Student: The target is a HicB-like antitoxin domain-containing protein, with this sequence: MSLKFTIIYHKESKWYVAFCPDLGVTSQGETLEKAQDNIKEAIELYLEDAPKEEVARFTDTPFVETIEINKV

The starting design is an 83-residue minibinder: MKRRLDIIKRHAKEVNKHVDDANEGNIPIIFASFATTVQLYESAVRIAKKEEPLDEEVIKELEEIKKLLDETFEKIVEKAKKL

In silico complex, binder last:
Amino acid sequence: MSLKFTIIYHKESKWYVAFCPDLGVTSQGETLEKAQDNIKEAIELYLEDAPKEEVARFTDTPFVETIEINKV
Amino acid sequence: MKRRLDIIKRHAKEVNKHVDDANEGNIPIIFASFATTVQLYESAVRIAKKEEPLDEEVIKELEEIKKLLDETFEKIVEKAKKL
Repeated sequence: MSLKFTIIYHKESKWYVAFCPDLGVTSQGETLEKAQDNIKEAIELYLEDAPKEEVARFTDTPFVETIEINKV
Repeated sequence: MKRRLDIIKRHAKEVNKHVDDANEGNIPIIFASFATTVQLYESAVRIAKKEEPLDEEVIKELEEIKKLLDETFEKIVEKAKKL
């Protein structure tokens, strides 16, 4: 059984932020690749200390969408 | 344990460095990354306390990381004041 987490990336000025809403974990990196590596490291460390029953539910891929809202 | 502390220290250093490039819009994101790093540090402290003989090298590393996190928090606050 593998766990699946959603990661959202945004570029901020000269660096990238990675956010995992499933766990409330945020990391960053100077490149997108670094941010990807860092969020994986953070999640792995988080899971080592987390009760397995609390994270076991993350087995499905959610539907994800980006929407546009015009300024009002 | 050693690998865990190396990762946490590196993440803390990266947060500290990125404060230099912070702006009003992304200061909350820097705080979020800092909070994650603190959470991982607290987890490492819990794990270390369960190891029967406390390793002196681990204690030293934890103290170094704590100092870095304290300095980083102050740096974030000072940056936010100037924005």

How does it sit on the target?

Tutor: Every structure and binding effect here is predicted by computation, not measured. On the binder's first helix, Arg4, Ile7, Arg10, His11 and Glu14 follow a helical stretch of the target from Glu48 back to Asn38, while His18 and Asp21 reach target Trp15 and Lys14. The second helix crosses the target's strands around Val17, Thr26 and Gln28, then continues to its Tyr46 and Asp49. This design is our first parent sequence.

Student: Binder Thr36 rests against target Val25 and Thr26 and hydrogen-bonds to the Thr26 backbone. What does T36A do?

Tutor: It is predicted to weaken binding, so Thr36 stays. Alanine only grazes Thr26, and binder Leu40 loses target Tyr46. Threonine probably suits this spot by offering both a hydroxyl for the strand's backbone and some bulk.

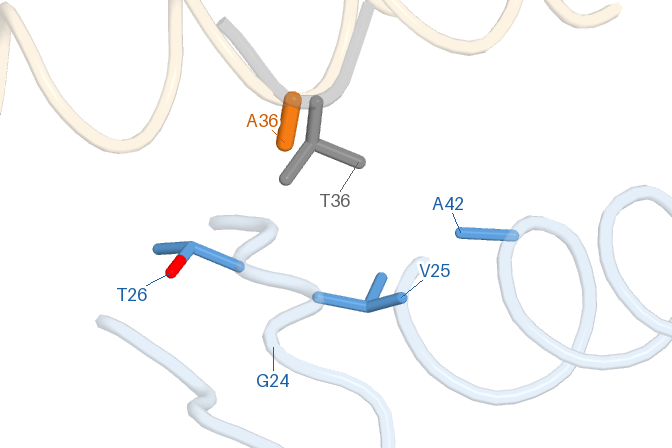
T36A beside target Gly24, Val25, Thr26 and Ala42, with the old side chain gray, the new one orange and target residues blue. Dashes in these pictures mark polar contacts in a single prediction; the description keeps to bonds found in a majority of the models.

Student: What about I8M? Binder Ile8 only brushes target Leu45.

Tutor: Predicted affinity is about the same, and the swap is not kept. Methionine stays just as peripheral, which may explain the tolerance. Elsewhere, binder Arg4 gains a hydrogen bond to the Leu45 backbone, while some packing on target Val25 and Tyr46 is lost.

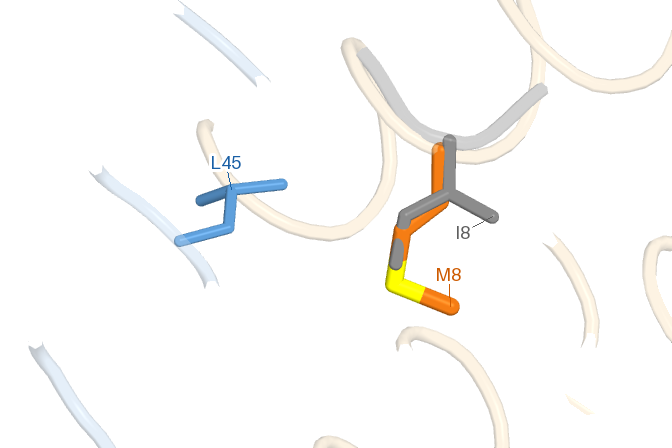
I8M beside target Leu45.

Student: Binder Ile29 lies against target Glu12, Trp15 and Val17. How does I29S fare?

Tutor: Predicted affinity is higher, and this mutant becomes the parent sequence. Serine gives up Trp15 but still meets Val17 and adds a hydrogen bond to Glu12. A small hydroxyl likely makes a better neighbor for that carboxylate than a bulky hydrocarbon does.

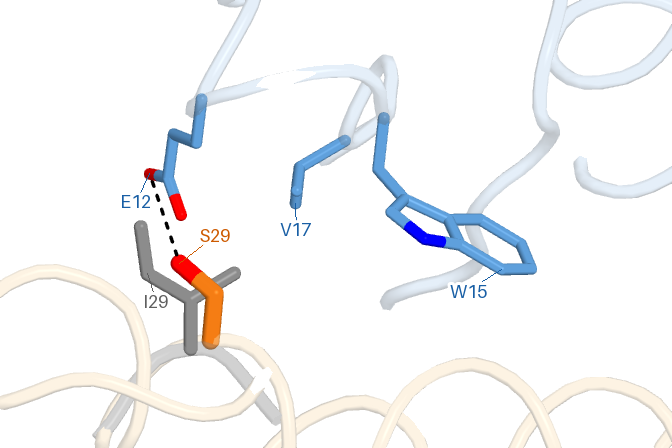
I29S with target Glu12, Trp15 and Val17.

Student: Binder Arg10 and Arg46 form salt bridges with target Glu41 and Asp49, respectively. What happens with R10Y plus R46A?

Tutor: The pair is predicted to weaken binding greatly, so both arginines remain. Tyr10 leans on target Asn38 and hydrogen-bonds to it, while Ala46 has no lasting partner. Losing both bridges to this acidic surface probably outweighs the new contact, though the cost cannot be divided between the swaps.

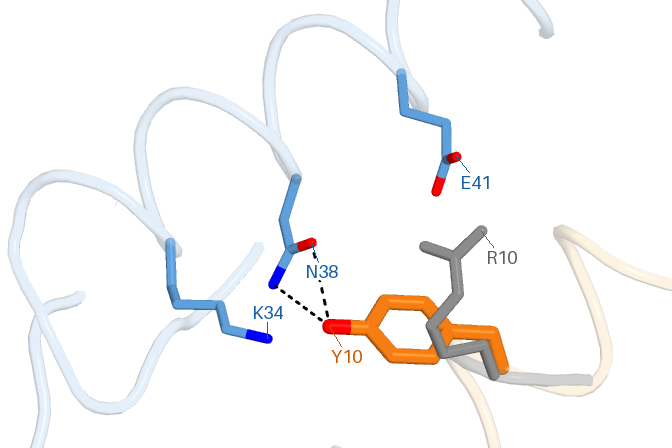
R10Y with target Lys34, Asn38 and Glu41.

Student: And R4H? Binder Arg4 lies along target Leu45 and makes a salt bridge with Glu48.

Tutor: Predicted affinity is lower, so we keep Arg4. Histidine touches both residues and hydrogen-bonds to Glu48, but the salt bridge is gone. A mostly neutral ring seems a poor substitute for a positive charge here.

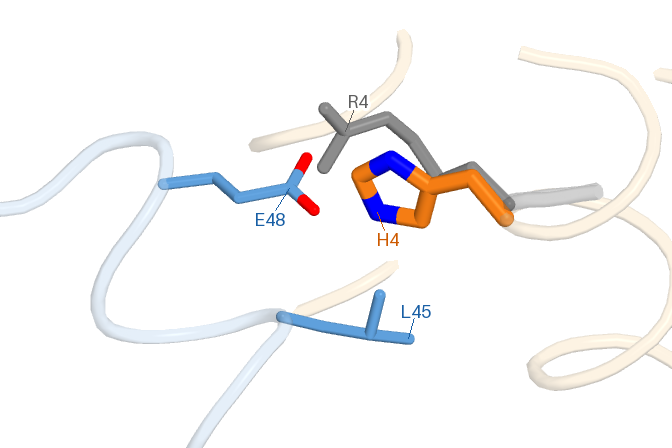
R4H with target Leu45 and Glu48.

Student: In the binder's loop, Asn26 sits against target Glu12. What does N26R give?

Tutor: Lower predicted affinity, and the parent sequence stands. Arginine touches Glu12 without forming a salt bridge. Binder Asp21 loses its packing on target Trp15 and comes near the like-charged Glu30, and binder Thr36 loses target Val25, so the cost may be indirect.

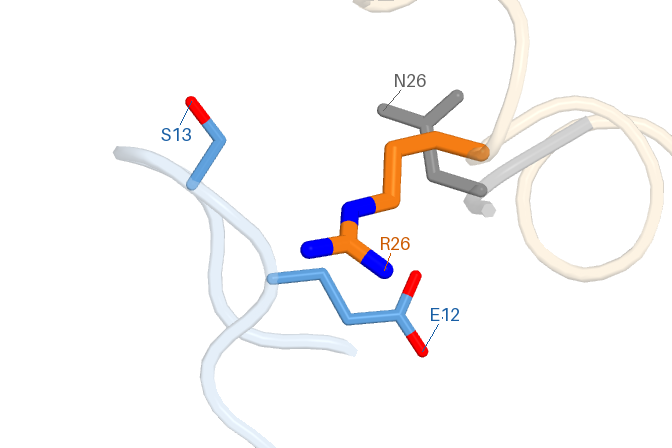
N26R with target Glu12 and Ser13.

Student: Asn23, also in that loop, hardly reaches target Ser13. How about N23S?

Tutor: Predicted binding is essentially unchanged, and Asn23 stays. Serine makes no stable contact, so there was probably little to lose. Binder Asp21 again approaches target Glu30, suggesting that this approach alone does not explain the previous result.

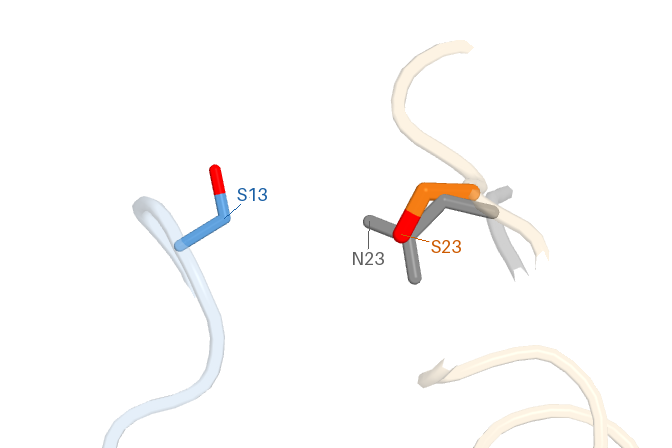
N23S beside target Ser13.

Student: Binder Ser33 hydrogen-bonds to target Gln28. What follows from S33L?

Tutor: Predicted affinity is much lower, and the mutant is set aside. Leucine presses on target Trp15 and Gln28 without that bond, and the binder shifts. New contacts appear, including a salt bridge from binder Arg4 to target Asp49, but binder Asp21 loses its bridge to Lys14, Asn26 leaves Glu12, and Ser29 leaves Val17. Leucine's shape may not fit the original arrangement.

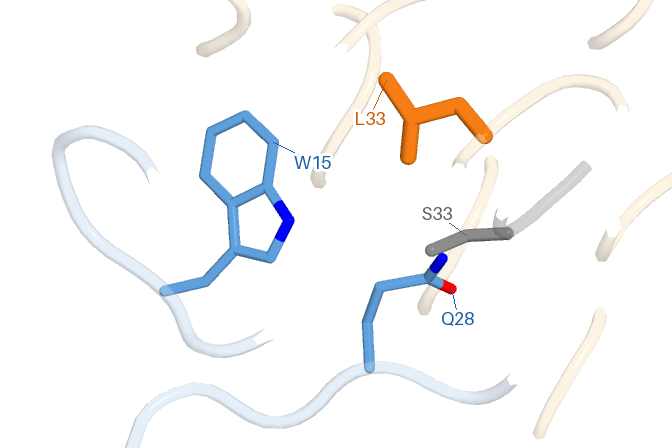
S33L with target Trp15 and Gln28, the old binder laid onto the new pose.

Student: Binder His18 touches target Trp15 and Gln28, while binder Asp21 has a salt bridge to Lys14 and a hydrogen bond to Trp15. What about H18A with D21E?

Tutor: Predicted affinity holds about level, and the pair is not adopted. Ala18 retains only Trp15. Glu21 preserves the bridge and hydrogen bond but lies near target Glu30, another acid. The histidine ring looks dispensable, unless the swaps offset each other.

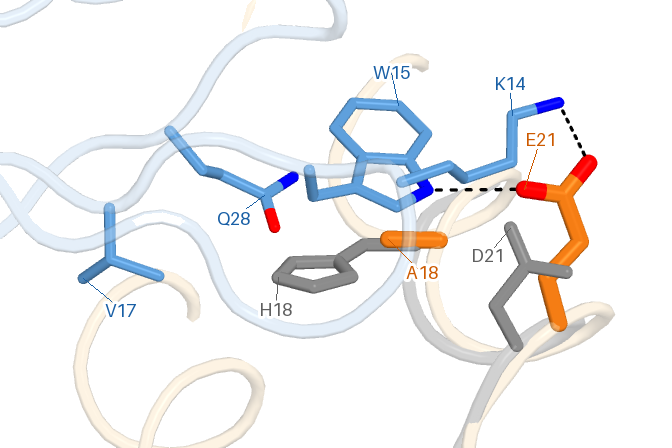
D21E and H18A with target Lys14, Trp15, Val17 and Gln28.

Student: Suppose H18A comes with S33V, replacing both that ring and the serine bonded to target Gln28?

Tutor: This is predicted to strengthen binding, and both swaps join I29S in the parent sequence. Ala18 touches target Trp15, Val33 settles along target Thr26, Ser27 and Gln28, and binder Glu14 gains a backbone hydrogen bond to Gln28. Valine branches close to the backbone and may fit this strand better than leucine, though it could also need the room that Ala18 leaves.

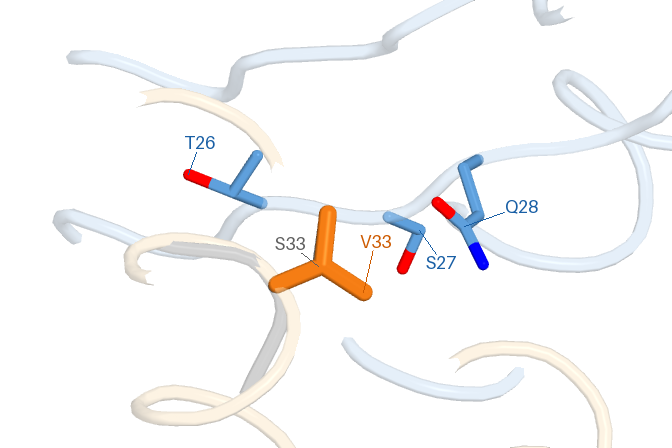
S33V with target Thr26, Ser27 and Gln28.

Student: Binder Val15 skims target Gln28, and binder Asn26 still meets Glu12. How do V15H and N26Y do together?

Tutor: Predicted affinity is lower, so neither is kept. His15 now rests on Gln28, and Tyr26 reaches target Val17 as well as Glu12. These added contacts do not explain the decline, and either swap could be responsible.

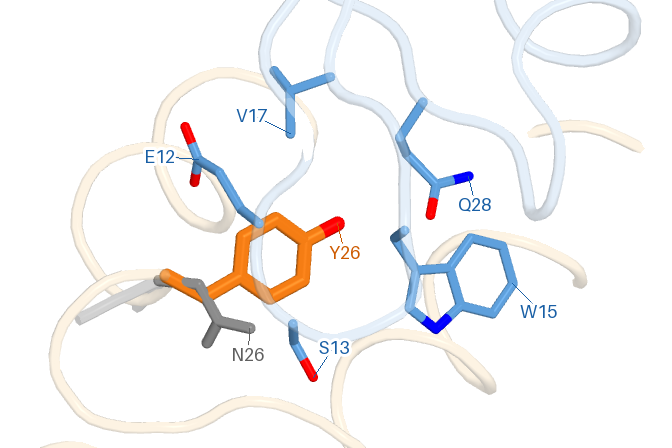
N26Y with target Glu12, Ser13, Trp15, Val17 and Gln28.

Student: What does N26R alone do in this parent sequence, where the asparagine also touches target Glu12?

Tutor: It is predicted to weaken binding sharply, and Asn26 stays. The mutant cannot be placed reliably on the target, so there are no contacts to interpret. In both backgrounds, a nearby acid is not enough to make arginine favorable.

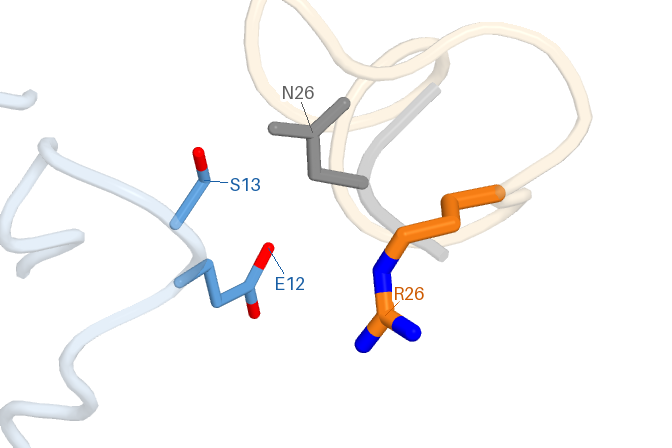
N26R with target Glu12 and Ser13, the mutant laid onto the earlier design's pose.

Student: And V15L with V33I? Binder Val15 is at the fringe of target Gln28, and Val33 covers target Thr26 through Gln28.

Tutor: Predicted affinity hardly moves, and the valines remain. Leu15 is equally marginal, while Ile33 covers the same stretch, perhaps because it branches as valine does. Binder Asn26 trades target Glu12 for Trp15, which binder Ile30 also meets, and Glu14 loses its backbone bond.

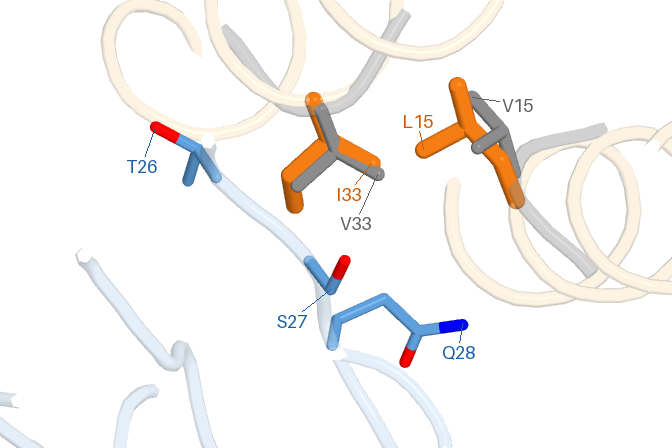
V33I and V15L with target Thr26, Ser27 and Gln28.

Student: Binder Glu14 hydrogen-bonds to target Asn38 besides its backbone bond to Gln28. Binder Ser29 bonds to Glu12 and touches Val17. What about E14A plus S29L?

Tutor: Predicted affinity is far lower, leaving the parent sequence as it is. Ala14 keeps only the backbone bond, and Leu29 touches Glu12 and Val17 with no hydrogen bond. Extra packing on target Trp15 apparently cannot replace the lost polar pairings. That agrees with I29S, although neither swap is isolated here.

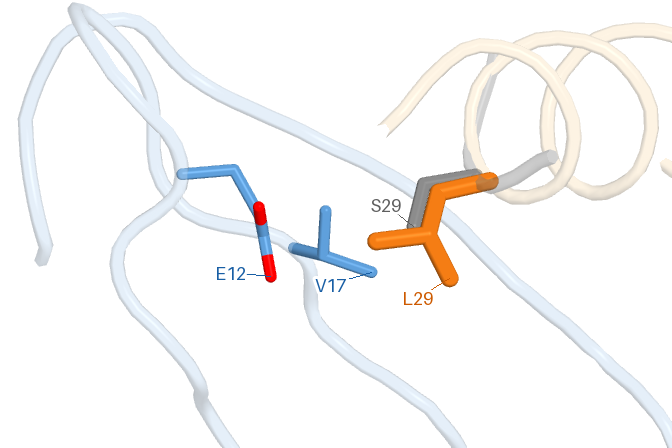
S29L with target Glu12 and Val17.

Student: What if V15L, at the edge of target Gln28, is paired with R46K, where the arginine bridges to target Asp49?

Tutor: Predicted binding is similar, and the mutant is not carried forward. Leu15 still scarcely meets Gln28, and Lys46 keeps the salt bridge, suggesting that either positive side chain serves. The changes at binder Glu14, Asn26 and Ile30 from the other V15L mutant recur, and binder His11 gains a hydrogen bond to target Asn38.

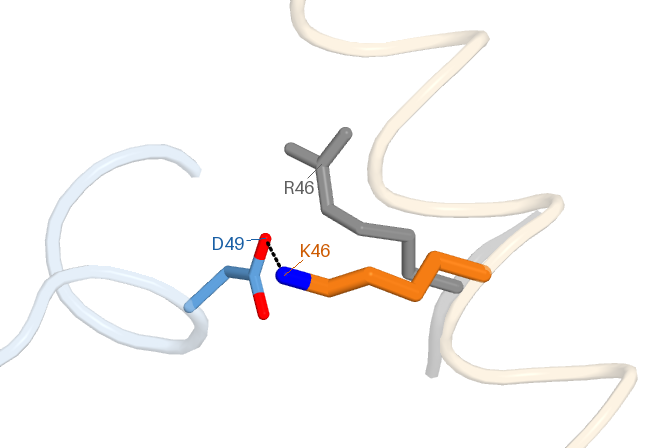
R46K beside target Asp49.

Student: Binder Leu40 nestles against target Ala42, Leu45 and Tyr46. What does L40E do?

Tutor: The swap is predicted to weaken binding, so Leu40 stays. Glutamate keeps Ala42 and Leu45 but loses Tyr46, and several contacts elsewhere rearrange. This largely nonpolar patch probably offers a carboxylate little in return for the water it gives up.

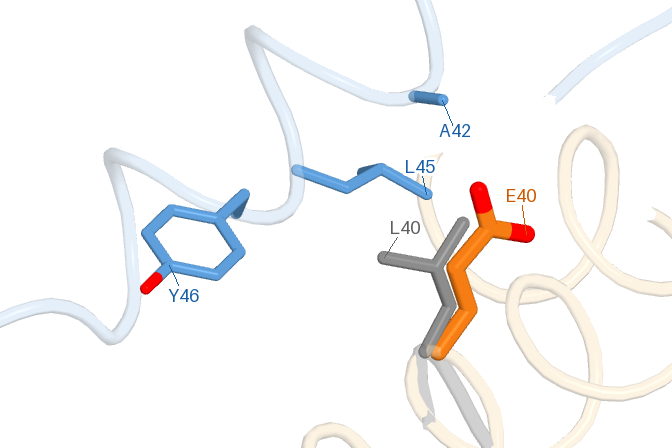
L40E with target Ala42, Leu45 and Tyr46.

Student: Which design comes out best overall?

Tutor: The one carrying H18A, I29S and S33V. Its predicted affinity is far higher than the starting design's, and its interface is modelled with confidence. Its sequence is: MKRRLDIIKRHAKEVNKAVDDANEGNIPSIFAVFATTVQLYESAVRIAKKEEPLDEEVIKELEEIKKLLDETFEKIVEKAKKL

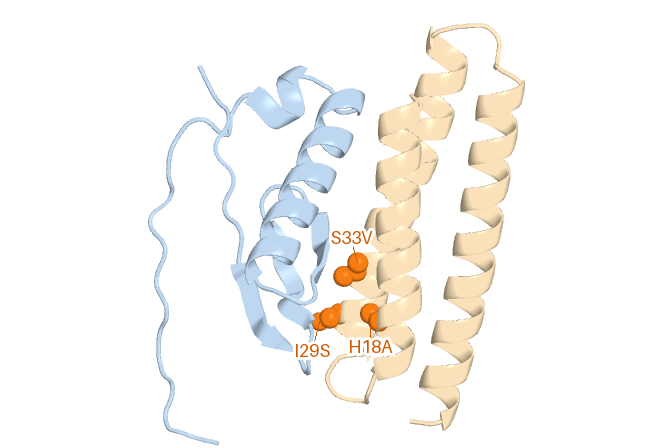
The whole final complex, with the target pale blue, the binder pale orange and the H18A, I29S and S33V side chains as orange spheres.

Student: So what does this target want from a binder?

Tutor: The predictions favor positive side chains facing its helical acids: binder Arg4 at Glu48, Arg10 at Glu41, and arginine or lysine at position 46 for Asp49, though positions 10 and 46 change only in paired swaps. They favor nonpolar Leu40 on the target's Ala42, Leu45 and Tyr46 patch. Along the strands, they favor compact binder residues: Thr36 bonding to the backbone, valine or isoleucine at 33 alongside Ala18, and Ser29 offering a hydroxyl to target Glu12. The best design also keeps binder Glu14 paired with target Asn38, and binder Asp21 with target Lys14.

On the binder, they argue against removing the salt bridges, trimming Thr36 to alanine, or placing leucine at 33, an acid at 40, arginine at 26 or a bulky hydrocarbon at 29. Positions 8 and 23 tolerate the conservative swaps tried. Matching charge, hydrogen bonding and shape appears to do more for predicted affinity than simply touching more of the target.